Mutating a nanobody against the GspE N-terminal domain

A lone phenylalanine sits among many acidic side chains at this site on the target, the N-terminal domain of the bacterial type II secretion protein GspE. The binder is a 122-residue nanobody. All structures and binding effects here come from computation, not experiment.

Target: MAIEEYEKRFGAIAVEQGYISLEQLLEAMKVQVTEDIEQKKHRPIGQILFELGYMSDSQIEEVLDLVVPKNG

Starting nanobody: EVQLQASGGGFVQPGGSLRLSCAASGSILFYIAIGWFRQAPGKEREFVSAISTGKKKRSYYADSVKGRFTISRDNSKNTVYLQMNSLRAEDTATYYCAPYYFDYSGTEYDYWGQGTQVTVSS

Numbering runs sequentially along each chain, without an antibody scheme. Mutations are always in the binder, and each candidate is built from and compared with the current lead, initially the starting nanobody.

Suppose we introduce K56Y and Y101H. K56 in CDR2 rests on target D65 with a backbone hydrogen bond, and Y101 in CDR3 lies against target I3 and Y6. What happens to binding?

Prediction: Binding decreases. Y56 keeps the packing but not the hydrogen bond, H101 finds no stable partner, and binder I32 leaves target L64. Histidine may be too small and polar for this patch, though either mutation could be responsible.

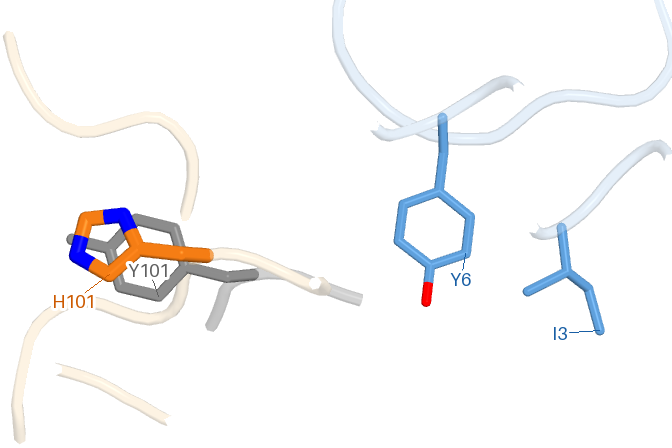
Y101H beside target I3 and Y6, with the old side chain gray, the new one orange and target residues blue. Only one of the repeated predictions is pictured each time, with dashes for its possible hydrogen bonds; the text follows the consensus of the predictions, so the two can differ.

Do G54P and F102Y leave affinity intact? G54 in CDR2 grazes target E61, L64 and D65, while F102 in CDR3 contacts target Y6, V68 and P69.

Prediction: No, affinity drops sharply. No reliable pose emerges, so there are no new contacts to read. Proline may strain the loop, or the added hydroxyl may suit its nonpolar surroundings poorly.

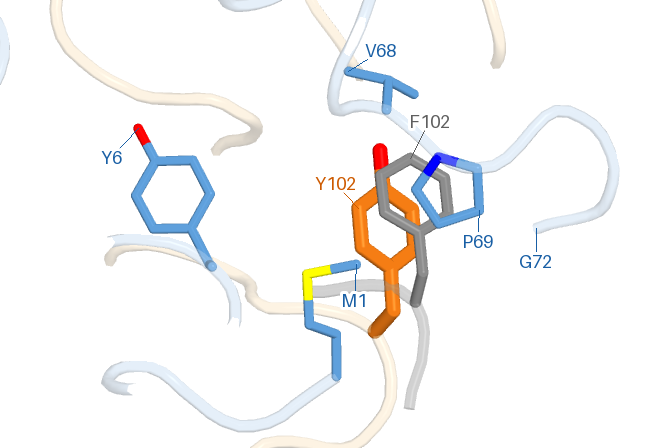
F102Y with target Y6, V68 and P69.

What's the verdict on G54N with D103F? G54 sits just off the target helix carrying L64, and D103 in CDR3 touches target M1.

Prediction: Unfavorable, with much weaker binding. The complex cannot be modelled with confidence. Both side chains grow, so crowding is one possible cause.

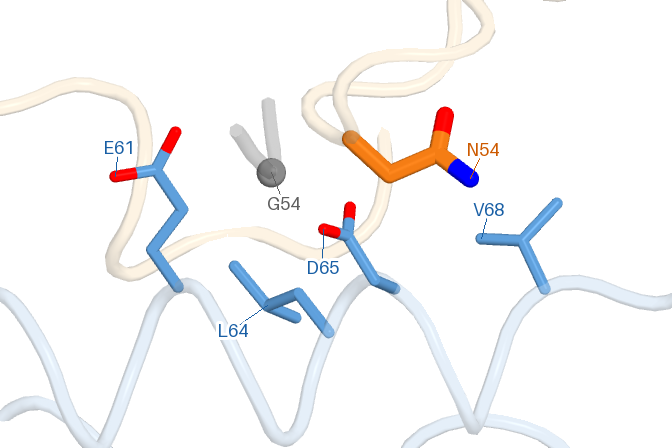
G54N with target E61, L64, D65 and V68.

What is the net effect of T53R and D103V? T53 in CDR2 only brushes target L64, and D103 rests on target M1.

Prediction: A net loss in binding. R53 forms salt bridges with target D57 and E61 and packs against E61 and L64. V103 touches target A2, but binder F102 loses target Y6. The new charge pairs may not repay the disturbance in CDR3.

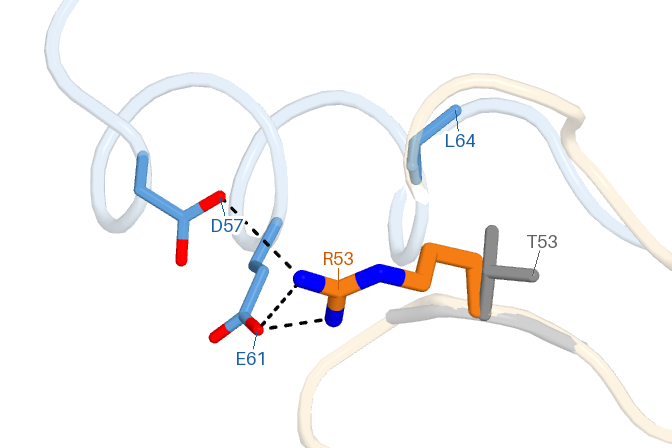
T53R with target D57, E61 and L64.

Suppose we make I32V and G54Q. I32 in CDR1 lies against target Y6 and L64, and G54 skims that same leucine. What happens to binding?

Prediction: Binding decreases greatly, and the pose is uncertain. Valine may underfill a hydrophobic space, while glutamine adds bulk where there may be little room.

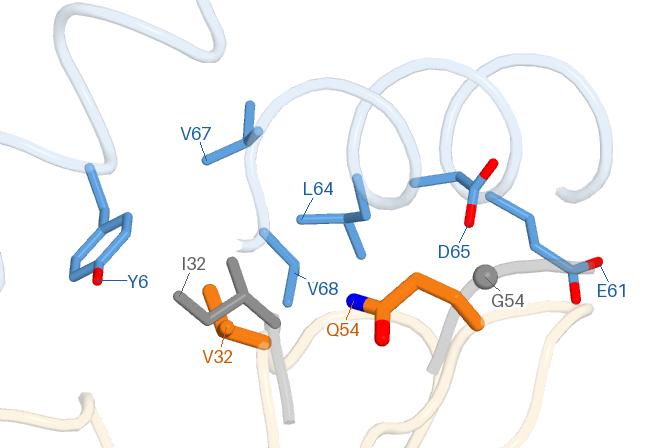
I32V and G54Q with target Y6, E61, L64 and D65.

Does affinity hold with F30Y, R58G and F102Y? F30 in CDR1 nestles among target P44, G46, Q47, I60 and the lone phenylalanine, F50. R58 in CDR2 touches target K70, and F102 meets target Y6, V68 and P69.

Prediction: No, affinity falls steeply. Without a trustworthy pose, the cause stays open. Burying hydroxyls can be costly, and glycine gives up all side-chain packing.

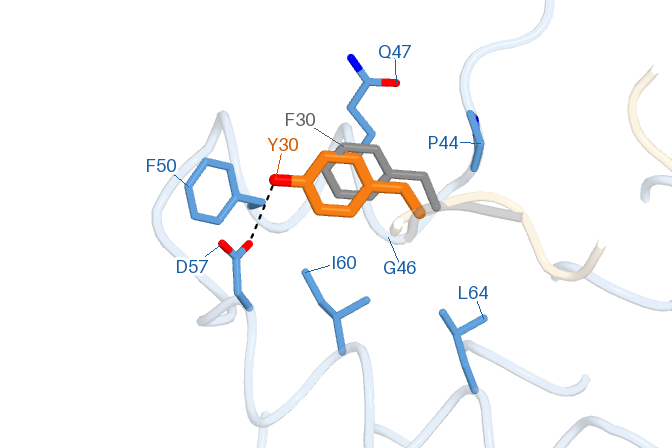
F30Y with target P44, G46, Q47, F50 and I60.

What's the verdict on S52N and K56R? In CDR2, S52 touches target V68, and K56 holds target D65 through packing and a backbone hydrogen bond.

Prediction: Unfavorable, with weaker binding and no dependable pose. Arginine preserves the charge, so shape may matter, or asparagine may fit poorly beside the valine.

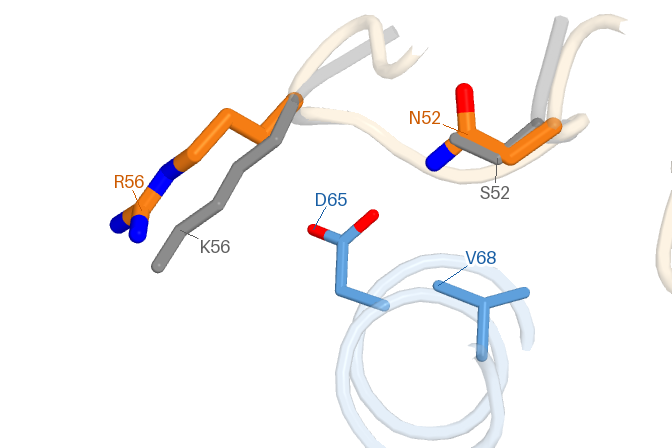
S52N and K56R with target D65 and V68.

What is the net effect of G54A and E108A? G54 lies just beside target E61, L64 and D65, while E108 in CDR3 has no lasting target contact.

Prediction: A net loss, with the binder's placement unclear. Every replacement of G54 so far accompanies a setback, suggesting a need for glycine's size or flexibility, although none is tested alone.

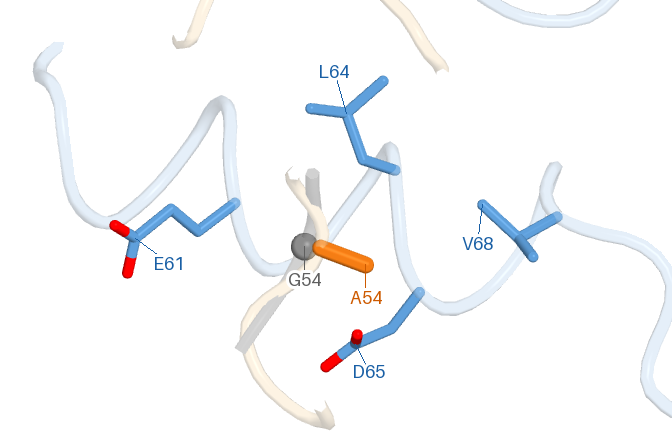
G54A with target E61, L64, D65 and V68.

Suppose we introduce Y31H and R58Y. Y31 in CDR1 rests on target P44, and R58 lies against target K70. What happens to binding?

Prediction: Binding increases, and this candidate becomes the current lead. H31 keeps P44, and Y58 spans target V68 and K70. Binder Y109 gains a hydrogen bond to target H42, while binder S52 eases off V68. Tyrosine plausibly adds nonpolar contact and removes repulsion from the lysine, but the two mutations cannot be credited separately.

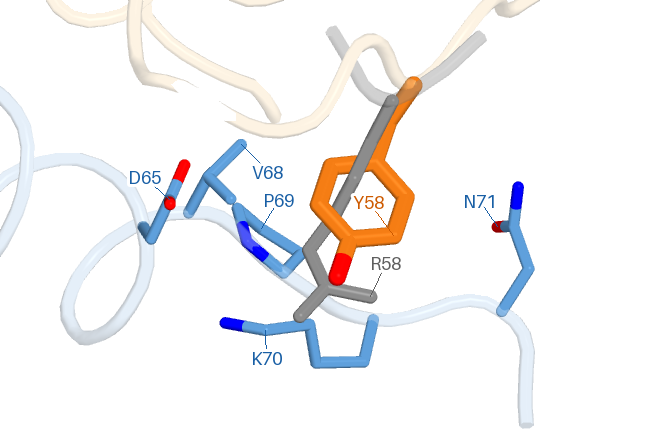
R58Y with target V68, P69 and K70.

Do L29H and K55R leave affinity intact? L29 in CDR1 touches target I60. K55 in CDR2 packs along target E61 and E62, forms a salt bridge with E62, and hydrogen-bonds to target S58 and, through a backbone bond, D65.

Prediction: No, affinity drops. H29 leaves I60 for target D57 and E61, hydrogen-bonding to D57. R55 keeps the polar links but loses its packing on E61. Exchanging a hydrophobic contact for a polar one may be a poor trade here.

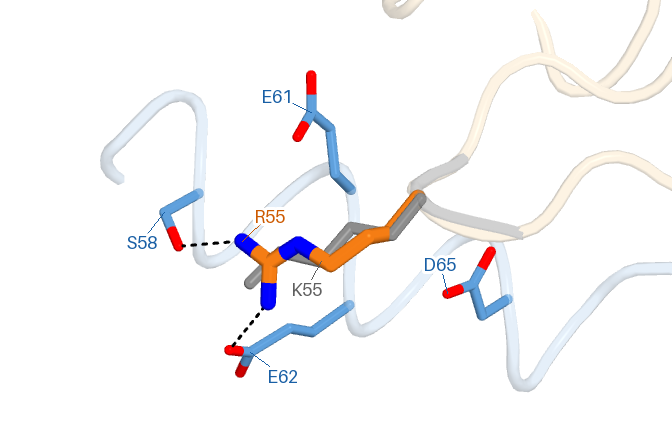
K55R with target S58, E61, E62 and D65.

What's the verdict on F30I, Y58L and T107R? F30 occupies the pocket by target F50, Y58 covers target V68 and K70, and T107 in CDR3 has no regular partner.

Prediction: Unfavorable, with far weaker binding and no convincing pose. Two aromatic rings disappear together, and smaller branched side chains may not cover the same surfaces.

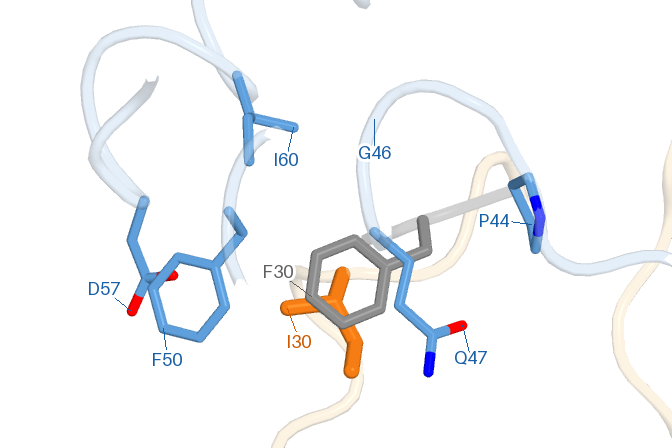
F30I with target P44, G46, Q47, F50 and I60.

What is the net effect of L29P, I32T and Y58F? L29 meets target I60, I32 meets target Y6 and L64, and Y58 meets target V68 and K70.

Prediction: A large net loss, with the pose unresolved. Proline may distort CDR1, and threonine brings polarity to a hydrophobic contact. This says little about whether Y58 needs its hydroxyl.

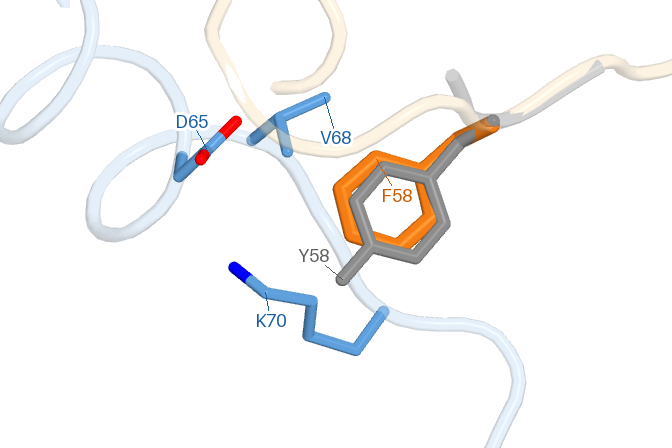
Y58F, overlaid on the current lead's pose, with target D65, V68 and K70.

Suppose we make I32F, S52G and Y58H. I32 sits against target Y6 and L64, S52 just reaches target V68, and Y58 lies across V68 and K70. What happens to binding?

Prediction: Binding decreases greatly, and no clear docking arrangement emerges. Phenylalanine may overfill position 32, while the other mutations could thin the cover over V68.

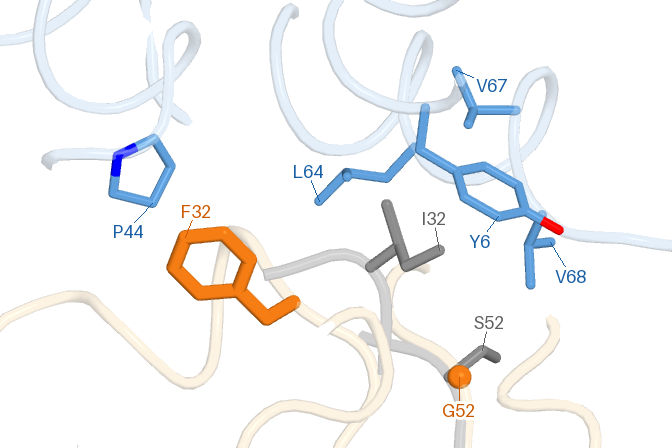
I32F and S52G, overlaid on the current lead's pose, with target Y6, L64, V67 and V68.

Does affinity hold with Y58V and Y111R? Y58 contacts target V68 and K70, and Y111 in CDR3 lightly touches target H42.

Prediction: No, affinity drops sharply. V58 makes no lasting contact, and R111 only grazes target K40. Binder H31 loses target P44, and binder Y109 loses H42. Valine is probably too short, and the distant losses suggest a wider shift.

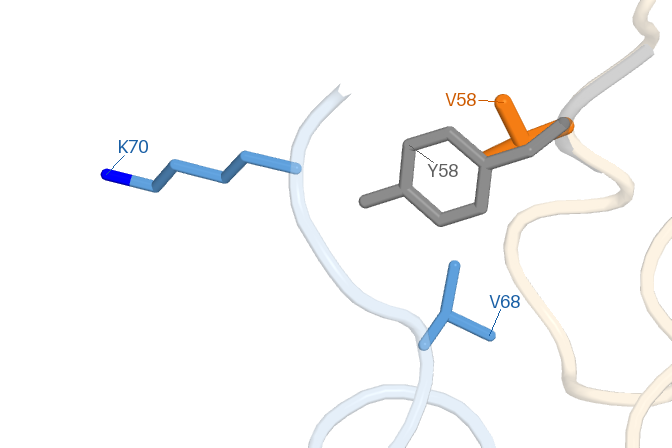
Y58V with target V68 and K70.

What's the verdict on S52E, F102L and Y109R? S52 brushes target V68, F102 contacts target Y6, V68 and P69, and Y109 in CDR3 both packs against and hydrogen-bonds to target H42.

Prediction: Unfavorable, with much weaker binding. E52 packs on V68 and forms a salt bridge with target K70, but L102 keeps only V68 and R109 disengages. Binder F30 loses target P44 and I60, and binder H31 also leaves P44. The salt bridge apparently cannot replace so much ring packing.

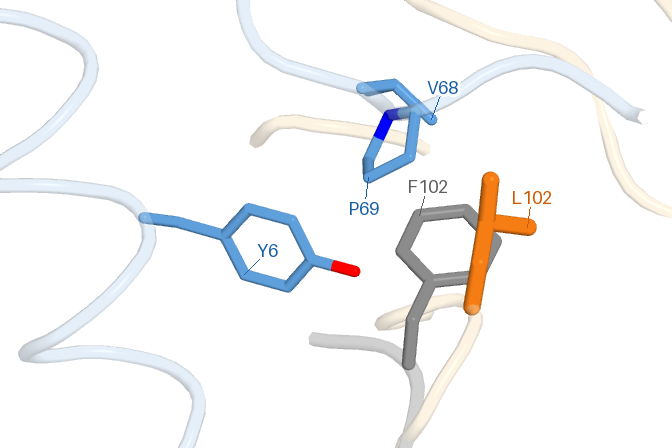
F102L with target Y6, V68 and P69.

What is the net effect of I32V, Y101R and D103V? I32 contacts target Y6 and L64, Y101 contacts target I3 and Y6, and D103 now skims Y6.

Prediction: A large net loss, with no credible pose. All three positions border Y6, where reduced packing or an added charge could be costly.

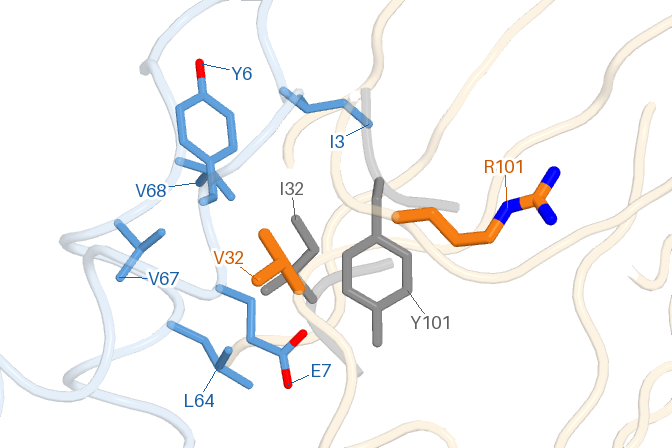
I32V and Y101R with target I3, Y6 and L64.

Suppose we introduce F30D, G54A and Y101W. F30 fills the pocket by target F50, G54 grazes target E61, L64 and D65, and Y101 rests on target I3 and Y6. What happens to binding?

Prediction: Binding decreases greatly, and the pose is in doubt. Aspartate in a largely nonpolar pocket is a likely problem, although the other two mutations may add crowding.

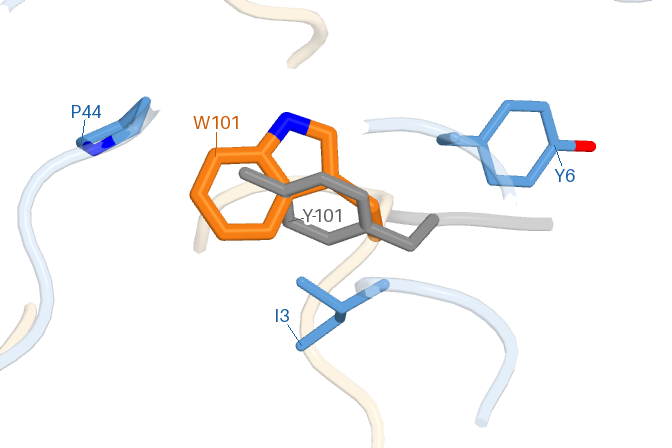
Y101W, overlaid on the current lead's pose, with target I3, Y6 and P44.

Do I32L, S105D and G106V leave affinity intact? I32 lies against target Y6 and L64, while S105 and G106 in CDR3 have no steady partners.

Prediction: Affinity actually increases, making this the current lead. L32 keeps Y6 and trades L64 for target V67 and V68. D105 forms backbone-to-backbone hydrogen bonds with target M1 and I3, V106 packs on I3, and binder Y104 now meets target M1, E5 and Y6. CDR3 appears to settle along the target's N-terminus, though no single mutation can take the credit.

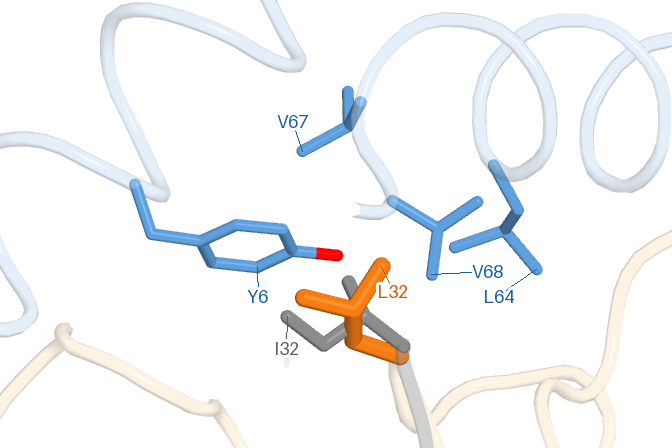
I32L with target Y6, L64, V67 and V68.

This last candidate is the best overall, carrying Y31H, I32L, R58Y, S105D and G106V. It has a confidently modelled interface and is predicted to bind far better than the starting nanobody.

Final nanobody: EVQLQASGGGFVQPGGSLRLSCAASGSILFHLAIGWFRQAPGKEREFVSAISTGKKKYSYYADSVKGRFTISRDNSKNTVYLQMNSLRAEDTATYYCAPYYFDYDVTEYDYWGQGTQVTVSS

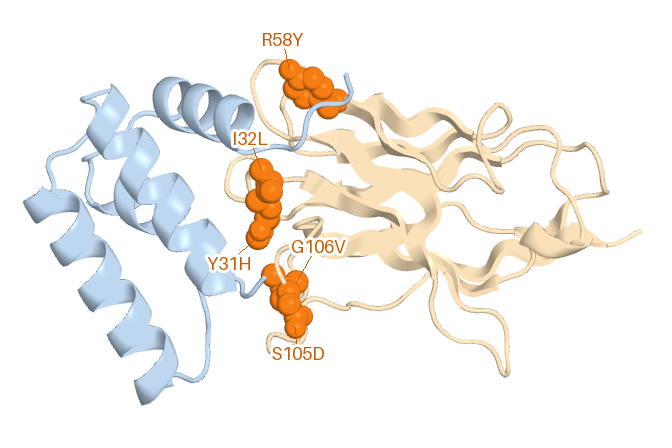
The final complex, with the target pale blue, the binder pale orange and the mutated side chains as orange spheres.

The predictions favor a binder that covers the target's nonpolar patches, with the caveat that every candidate changes several positions. In CDR1, that means phenylalanine at 30 for the pocket by target F50, leucine at 29 against target I60, a ring at 31 on target P44, and leucine at 32 by target Y6, V67 and V68.

In CDR2, they favor glycine at 54, lysines at 55 and 56 along the acidic helix bearing target E62 and D65, and tyrosine at 58 over target V68 and K70. Framework Y60 hydrogen-bonds to the backbone of target P69, and framework K77 pairs with target E61.

In CDR3, they favor aromatic Y101, F102, Y104 and Y109 against target Y6, P69 and H42, with backbone pairing from 103 and 105 and a valine at 106 engaging the target's N-terminus. Binder E108 remains close to the like charge of target E4. The predictions argue against shrinking or charging the main aromatic contacts, enlarging G54, or accepting new salt bridges at the expense of hydrophobic packing.